An antibody Fv against alanyl-tRNA synthetase

The surface this antibody covers is a hairpin, two strands joined by a tight turn, together with a neighbouring stretch of chain. It belongs to alanyl-tRNA synthetase from Granulicella aggregans, and the sequence used may be just one domain of the enzyme.

Target sequence: MTDTRLTFTSQVTDIRLESRSGLAARWQIALEHTLFTSASSTGTLLAIAPSGARLEVPVLGVVEEDGTVWHIVDKPLTDGTEVTGTLAEFLA

Starting heavy and light variable domains: VH: EVQLVESGGGLVQPGGSLRLSCAASGFTLSDYVIHWVRQAPGKGLEWVASILSSTGRTSYADSVKGRFTISADTSKNTAYLQMNSLRAEDTAVYYCARLRVVTFNSPGSADRDYWGQGTLVTVSS VL: DIQMTQSPSSLSASVGDRVTITCRASQSDEYLVVAWYQQKPGKAPKLLIYSDSNLQSGVPSRFSGSRSGTDFTLTISSLQPEDFATYYCQQVSLNSLPTFGQGTKVELK

Structure prediction before any mutation:
């Protein structure tokens, strides 16, 4: 299995709460642009702060609504957060 | 070999301007957040500004916001600090740095901090 | 922004002493850690400890870091002559600008 995964840079444009179960929560985030699709719906988002600190957030799936791709995550990322997306490798 | 080399310090009158340069070698500057940190004579370290040039994101300490502009020229692998409306309290040694990357919620990679030698800016009548 | 209050501002110690330096963050954050730096006169700072308690490569094992809530501690278990320097904490977080403590000067007595 090769690591030819696609990467892209973007910015968070919106966030909404999907669900809360006990201490766990799921959010959906929208990005300025994205390479995630229903067919390639898992991977990671890497958030980079002004300090240089980074948070890696798994993308657990996507929801496409009215031309917007919502990324399902288990950590909130606020509007304006810069991210680097990496798609999980899927061979056709 | 990773190196950072500052230049452009000197004596300037209050209200004047100065541009500092941070020439990077041994790594691609746009892959990292580059910081400016200053130290007034006999005083502690003060974080001043940072840039991630791949996205153009910049951040500033409140003490310099509106007066200083951090930028980068990726073709020269160099970051800059444009300092305007200089005041006596801006007198300091200015370091540029690539600080150790902290990664939350995933394994980090081996890394370390890299600092330039510093360049002195003196703001005096 | 998160303020880092470092204490003491200076101390005098003898070779072989155990030295403890403390920083306190003004508020807690899920994604906040502290780095510790050493600086000798005329030199750039040098990283000793990252992410609260991890020893940077090449730093002697007599240096250690710890955390309790918003209190962060640098310890030198047995002070050596080369350890006379000024020490700084720095908070590193996802949600605030990276601020330094005021520094602690460790002097030979």

All structures and binding effects here are predicted by computer, not measured in a laboratory. Numbering runs sequentially along each chain, rather than following an antibody scheme. Residues marked heavy or light are the binder's, and all others are the target's. Each round makes replacements in the template, the best design so far, and is judged against it.

We begin with heavy V33H/light V92I. Heavy V33, in CDR-H1, rests against G52 at the target's turn, while light V92, in CDR-L3, only grazes S51 and A53. Swap in this pair and the binder is predicted to end up stronger, so it becomes the template. The histidine keeps the G52 contact and hydrogen-bonds to the A49 backbone, which a valine side chain cannot do, although hydrogen bonds from heavy R57 and light S93 disappear. The isoleucine remains peripheral, making histidine the likelier contributor, but neither is tested alone.

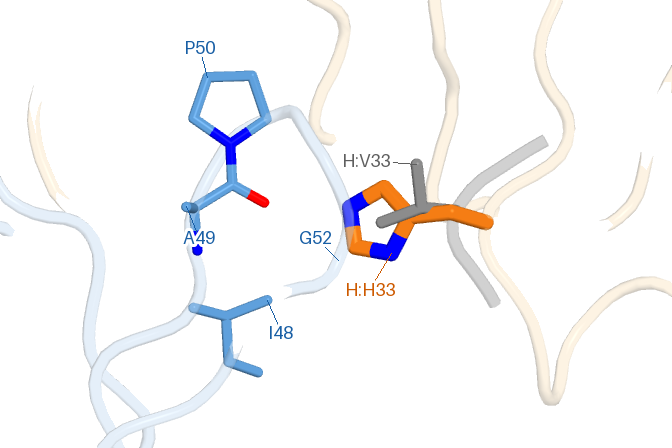
Heavy V33H beside I48, A49, P50 and G52, with the old side chain gray, the new one orange and target residues blue. These views use one predicted model apiece and draw its polar contacts as dashes; the text goes by what most predictions agree on, which may be fewer bonds.

Next comes heavy F104R/light P98E. Heavy F104, in CDR-H3, lies against A53 and forms a backbone-to-backbone hydrogen bond with R54, and light P98, in CDR-L3, touches S51. Introducing these replacements is expected to lower binding sharply. The variant has no reliable placement on the target, so its contacts are unknown. Burying charges where nonpolar rings sat is a plausible cause.

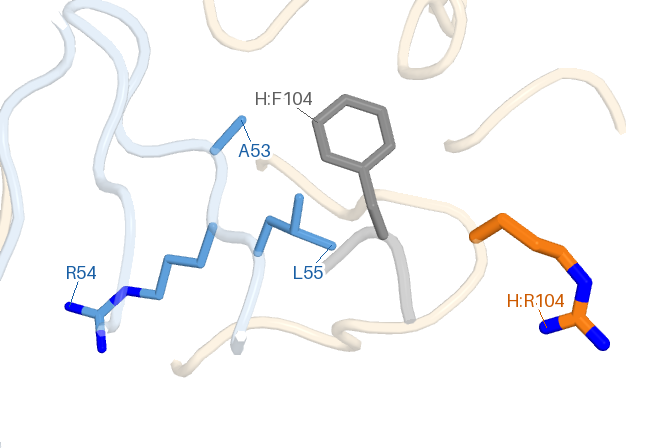
Heavy F104R near A53, R54 and L55, with the variant laid onto the template's pose.

In heavy S50F/N105M, the CDR-H2 serine being replaced hydrogen-bonds to the P50 backbone, and the CDR-H3 asparagine touches L55 and bonds to the E56 backbone. The model estimates that this pair diminishes binding. Phenylalanine now meets I48, S51 and G52, and methionine meets L55 and K75, but both original hydrogen bonds vanish. Heavy H35 also loses S51, and heavy R57 its salt bridge to E82. The added bulk and some new bonds elsewhere apparently cannot repay those losses.

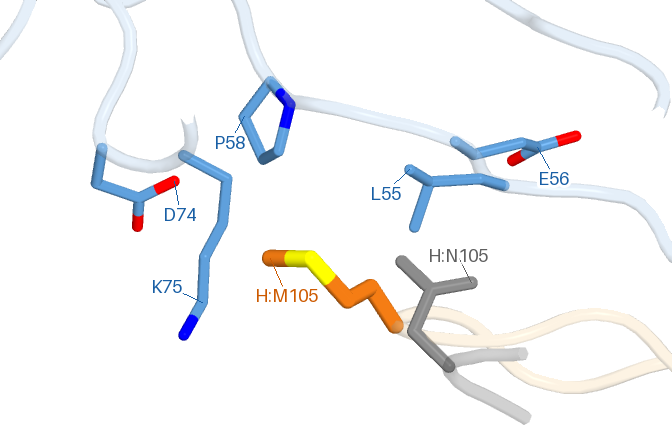
Heavy N105M among L55, E56, P58, D74 and K75.

Heavy H33L/F104D changes the histidine that touches G52 and bonds to A49, along with the phenylalanine beside A53 and R54. In the prediction, this seems to hurt binding badly. Leucine keeps G52 but loses the hydrogen bond, aspartate merely skims L55, and heavy V102 lets go of A53 and R54. A short, charged side chain probably makes a poor substitute for the ring, though the leucine may share the blame.

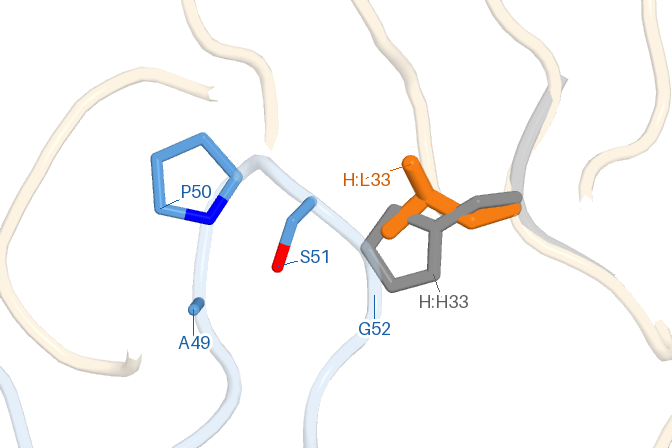
Heavy H33L near A49, P50, S51 and G52, with the old binder laid onto the new pose.

The following round tries heavy V102D/light Y31F. Heavy V102, in CDR-H3, touches A53 and pairs with the R54 backbone, while light Y31, in CDR-L1, leans on L55. This variant is predicted to bind the target about as well as the template, which stays. Phenylalanine retains L55, suggesting that the tyrosine hydroxyl is dispensable. Aspartate makes no lasting contact and heavy F104 loses its backbone bond, but heavy V101 picks up G52 and A53, perhaps compensating.

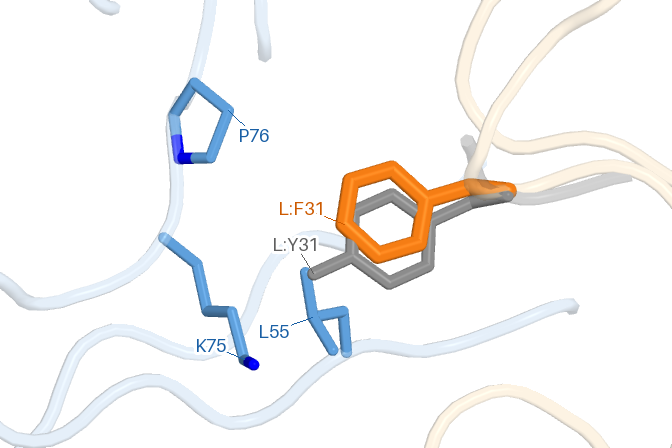
Light Y31F beside L55, K75 and P76.

With heavy S59E/light E30P, we replace a CDR-H2 serine touching P50 and a CDR-L1 glutamate touching P76. Swap these in and the binder should, by computation, bind much like the template. The new glutamate still reaches P50, while the proline has no consistent partner. The lost P76 contact seems to be worth little.

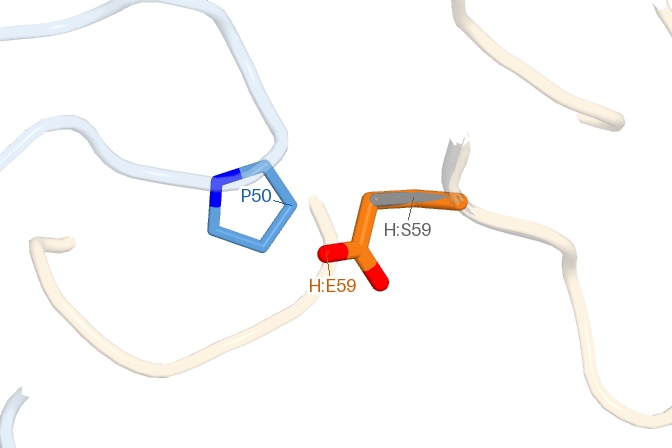
Heavy S59E next to P50, with the old binder laid onto the new pose.

Heavy S59G/V102I revisits the serine beside P50 and the valine at A53 and R54. Introducing the pair is predicted to leave binding intact. Glycine hardly reaches P50, and isoleucine keeps the R54 backbone bond without the A53 contact. Heavy H35 loses a bond to S51, while light S93 gains one there and heavy F104 gains one to E56. These exchanges may simply balance out.

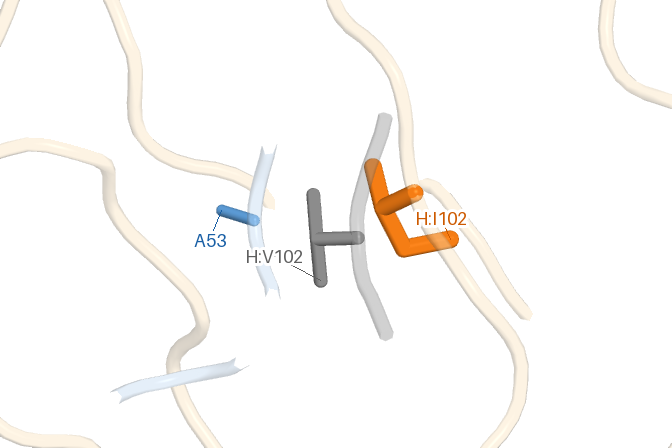
Heavy V102I beside A53.

Now consider heavy R57E/light S93N. Heavy R57, in CDR-H2, forms a salt bridge with E82, and light S93, in CDR-L3, sits at the fringe of A49, S51 and A53. The model estimates that binding hardly changes. Glutamate gives up the bridge and only brushes I48, while asparagine stays at the fringe. Exposed salt bridges often contribute little because water competes for both charges, which may be the case here.

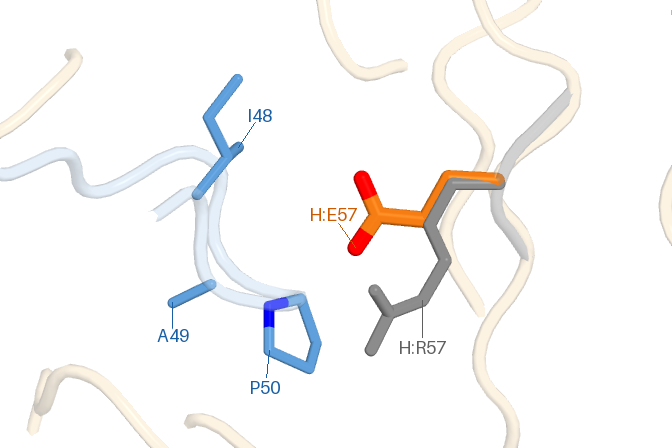
Heavy R57E near I48, A49 and P50, with the old binder laid onto the new pose.

Heavy T55I/light I92T replaces a CDR-H2 threonine touching T9 and the isoleucine grazing S51 and A53. The change seems not to matter for predicted binding. Heavy I55 loses contact, and light T92 is as marginal as its predecessor. This fits the idea that the histidine mattered more in the first round.

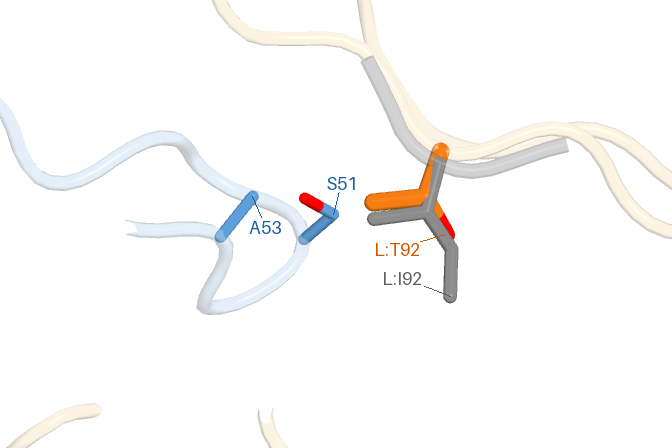
Light I92T beside S51 and A53.

In heavy T103D/light N95F, the CDR-H3 threonine has only slight contact with R54, and the CDR-L3 asparagine hydrogen-bonds to T78. The variant is predicted to bind the target better and becomes the template. Aspartate settles against R54, and phenylalanine trades the hydrogen bond for contact with L77, T78 and T81. Heavy W47, in the framework, also reaches P50. Covering a partly nonpolar patch and putting an acid near an arginine could both help, and this round cannot separate them.

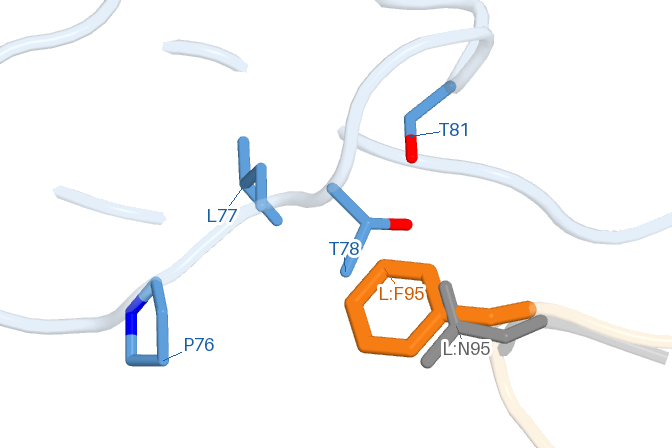
Light N95F among P76, L77, T78 and T81.

Heavy P107G/light D29E alters residues in CDR-H3 and CDR-L1 that have no regular target partner. Swap them in and the modelled binder ends up binding just like the template. Neither new residue engages the target, which probably explains the tolerance.

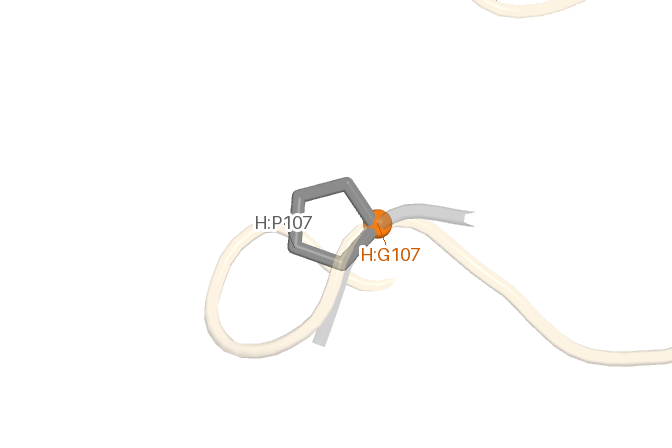
Heavy P107G, with no target residue close enough to be drawn.

Heavy F104Q/light P98G replaces the phenylalanine, which now lies on L55 and still bonds to the R54 backbone, and the proline at S51. Introducing them is expected to lower binding greatly. Glutamine keeps the backbone bond and touches R54 and L55, and heavy D103 even gains a salt bridge to R54. However, glycine nearly loses S51, heavy H35 loses its bond there, and heavy W47 leaves P50. A loosened grip on the turn may add to the cost of removing the aromatic ring.

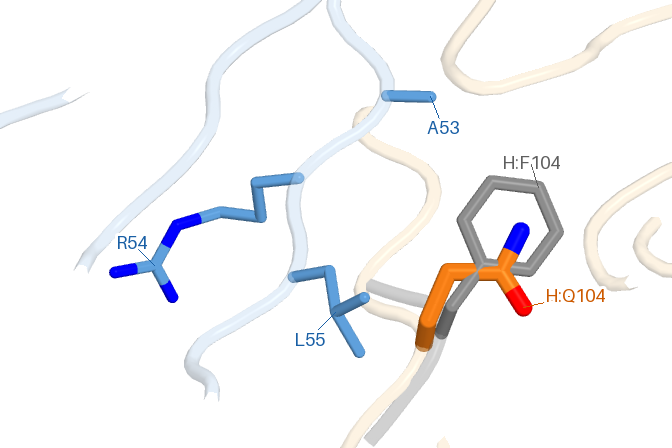
Heavy F104Q beside A53, R54 and L55.

Next is heavy L52H/light L94R. Heavy L52, in CDR-H2, just brushes I48, whereas light L94, in CDR-L3, nestles among A47, R54 and L55. The model estimates that these replacements diminish binding severely. Histidine makes no persistent contact, and arginine abandons the leucine's partners to bond with the P76 backbone. Heavy W47 and heavy D103 lose their contacts too. Losing the nonpolar fit of light L94 is the likelier cause, since heavy L52 touches so little.

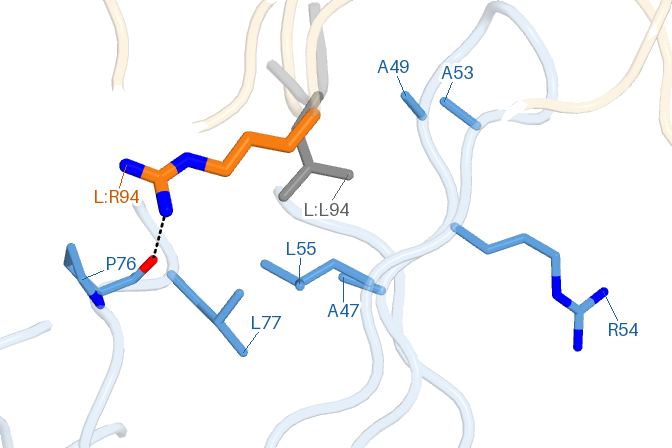
Light L94R among A47, A49, A53, R54, L55, P76 and L77.

Light Y31H/S96H changes the tyrosine on L55 and a CDR-L3 serine at the edge of P50. Computationally, it seems to make little difference to binding. Light H31 still rests on L55, while light H96 finds no stable partner. Tyrosine, phenylalanine and histidine all make the L55 contact, so a flat ring appears sufficient.

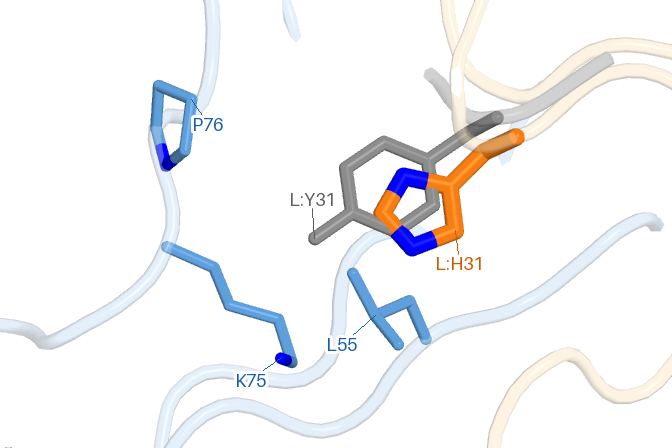
Light Y31H beside L55, K75 and P76.

Heavy S50N/F104D replaces the serine bonded to the P50 backbone and the phenylalanine at R54 and L55. This variant is predicted to bind the target far worse. No dependable arrangement of the complex emerges, leaving no contacts to interpret. Aspartate at heavy 104 has now accompanied a large drop with two different partners, which casts suspicion on it without clearing the asparagine.

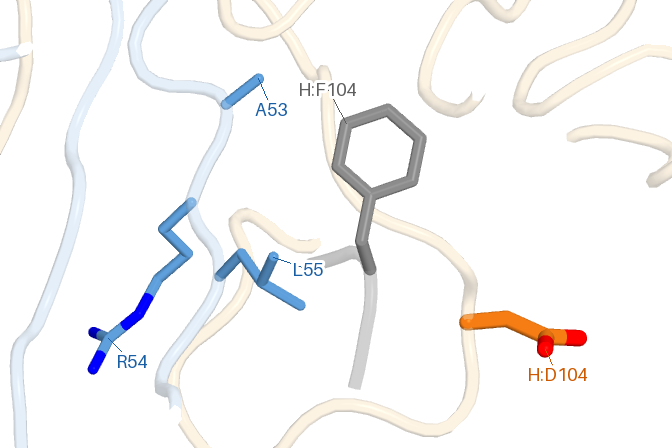
Heavy F104D near A53, R54 and L55, with the variant laid onto the template's pose.

Heavy R57I/F104Q pairs the same phenylalanine with the arginine that bridges to E82 and now bonds to the V83 backbone. Swap these in and the binder is predicted to end up weaker. Isoleucine loses touch with the target, while glutamine again keeps the R54 backbone bond and meets L55. Since losing the salt bridge was tolerated earlier, the missing ring is the likelier cause. The drop is milder than with heavy F104Q/light P98G, hinting that the glycine did harm of its own.

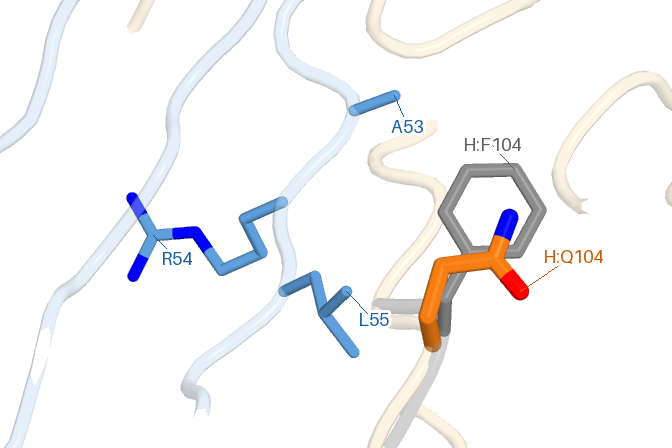
Heavy F104Q next to A53, R54 and L55.

Light F95P/P98W replaces the ring covering L77, T78 and T81 and the proline against S51. Introducing both is expected to lower binding steeply. The complex cannot be modelled with confidence, so any explanation is tentative. Proline could reshape the loop and uncover the patch, and tryptophan may be too large beside the turn.

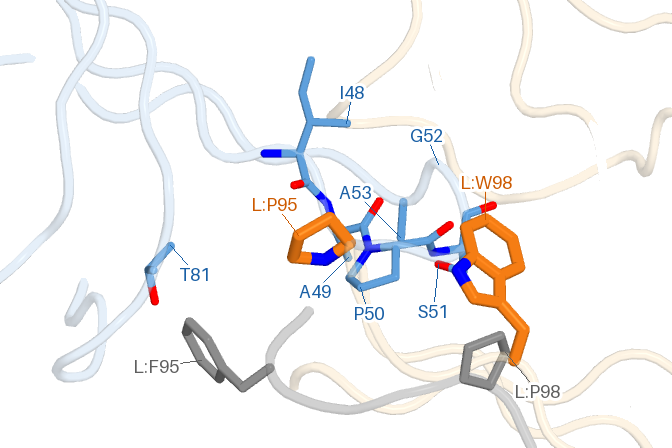
Light F95P/P98W near target residues I48 to A53 and T81, with the variant laid onto the template's pose.

The best design overall is therefore the template carrying heavy V33H/T103D and light V92I/N95F. It is predicted to bind far better than the start, with moderate confidence in the modelled interface.

Final heavy and light sequences: VH: EVQLVESGGGLVQPGGSLRLSCAASGFTLSDYHIHWVRQAPGKGLEWVASILSSTGRTSYADSVKGRFTISADTSKNTAYLQMNSLRAEDTAVYYCARLRVVDFNSPGSADRDYWGQGTLVTVSS VL: DIQMTQSPSSLSASVGDRVTITCRASQSDEYLVVAWYQQKPGKAPKLLIYSDSNLQSGVPSRFSGSRSGTDFTLTISSLQPEDFATYYCQQISLFSLPTFGQGTKVELK

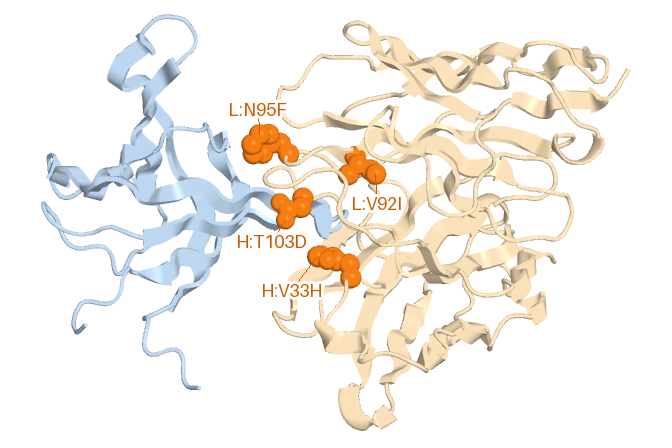
The final complex, with the target pale blue, the binder pale orange and side chains that differ from the start as orange spheres.

For this target, the predictions favor a close fit around the P50–G52 turn and nonpolar cover along the adjoining strand. At the turn, they favor compact proline at light 98, small hydrogen-bonding serine at heavy 50, and histidine at heavy 33 and 35, although the bond from heavy H33 to A49 does not persist in the final model. Along R54 to E56, they favor backbone pairing with CDR-H3, an aromatic ring at heavy 104, leucine at light 94 and asparagine at heavy 105. Phenylalanine at light 95, over L77, T78 and T81, is favored together with aspartate at heavy 103, beside R54.

The predictions leave more freedom at heavy 55, 57, 59, 102 and 107 and at light 29, 30, 92, 93 and 96, and accept several rings at light 31. They argue against charged or polar replacements for heavy F104, arginine at light 94, extra bulk at heavy 50, and giving up light P98. Because every replacement is made alongside another, each of these preferences remains an inference.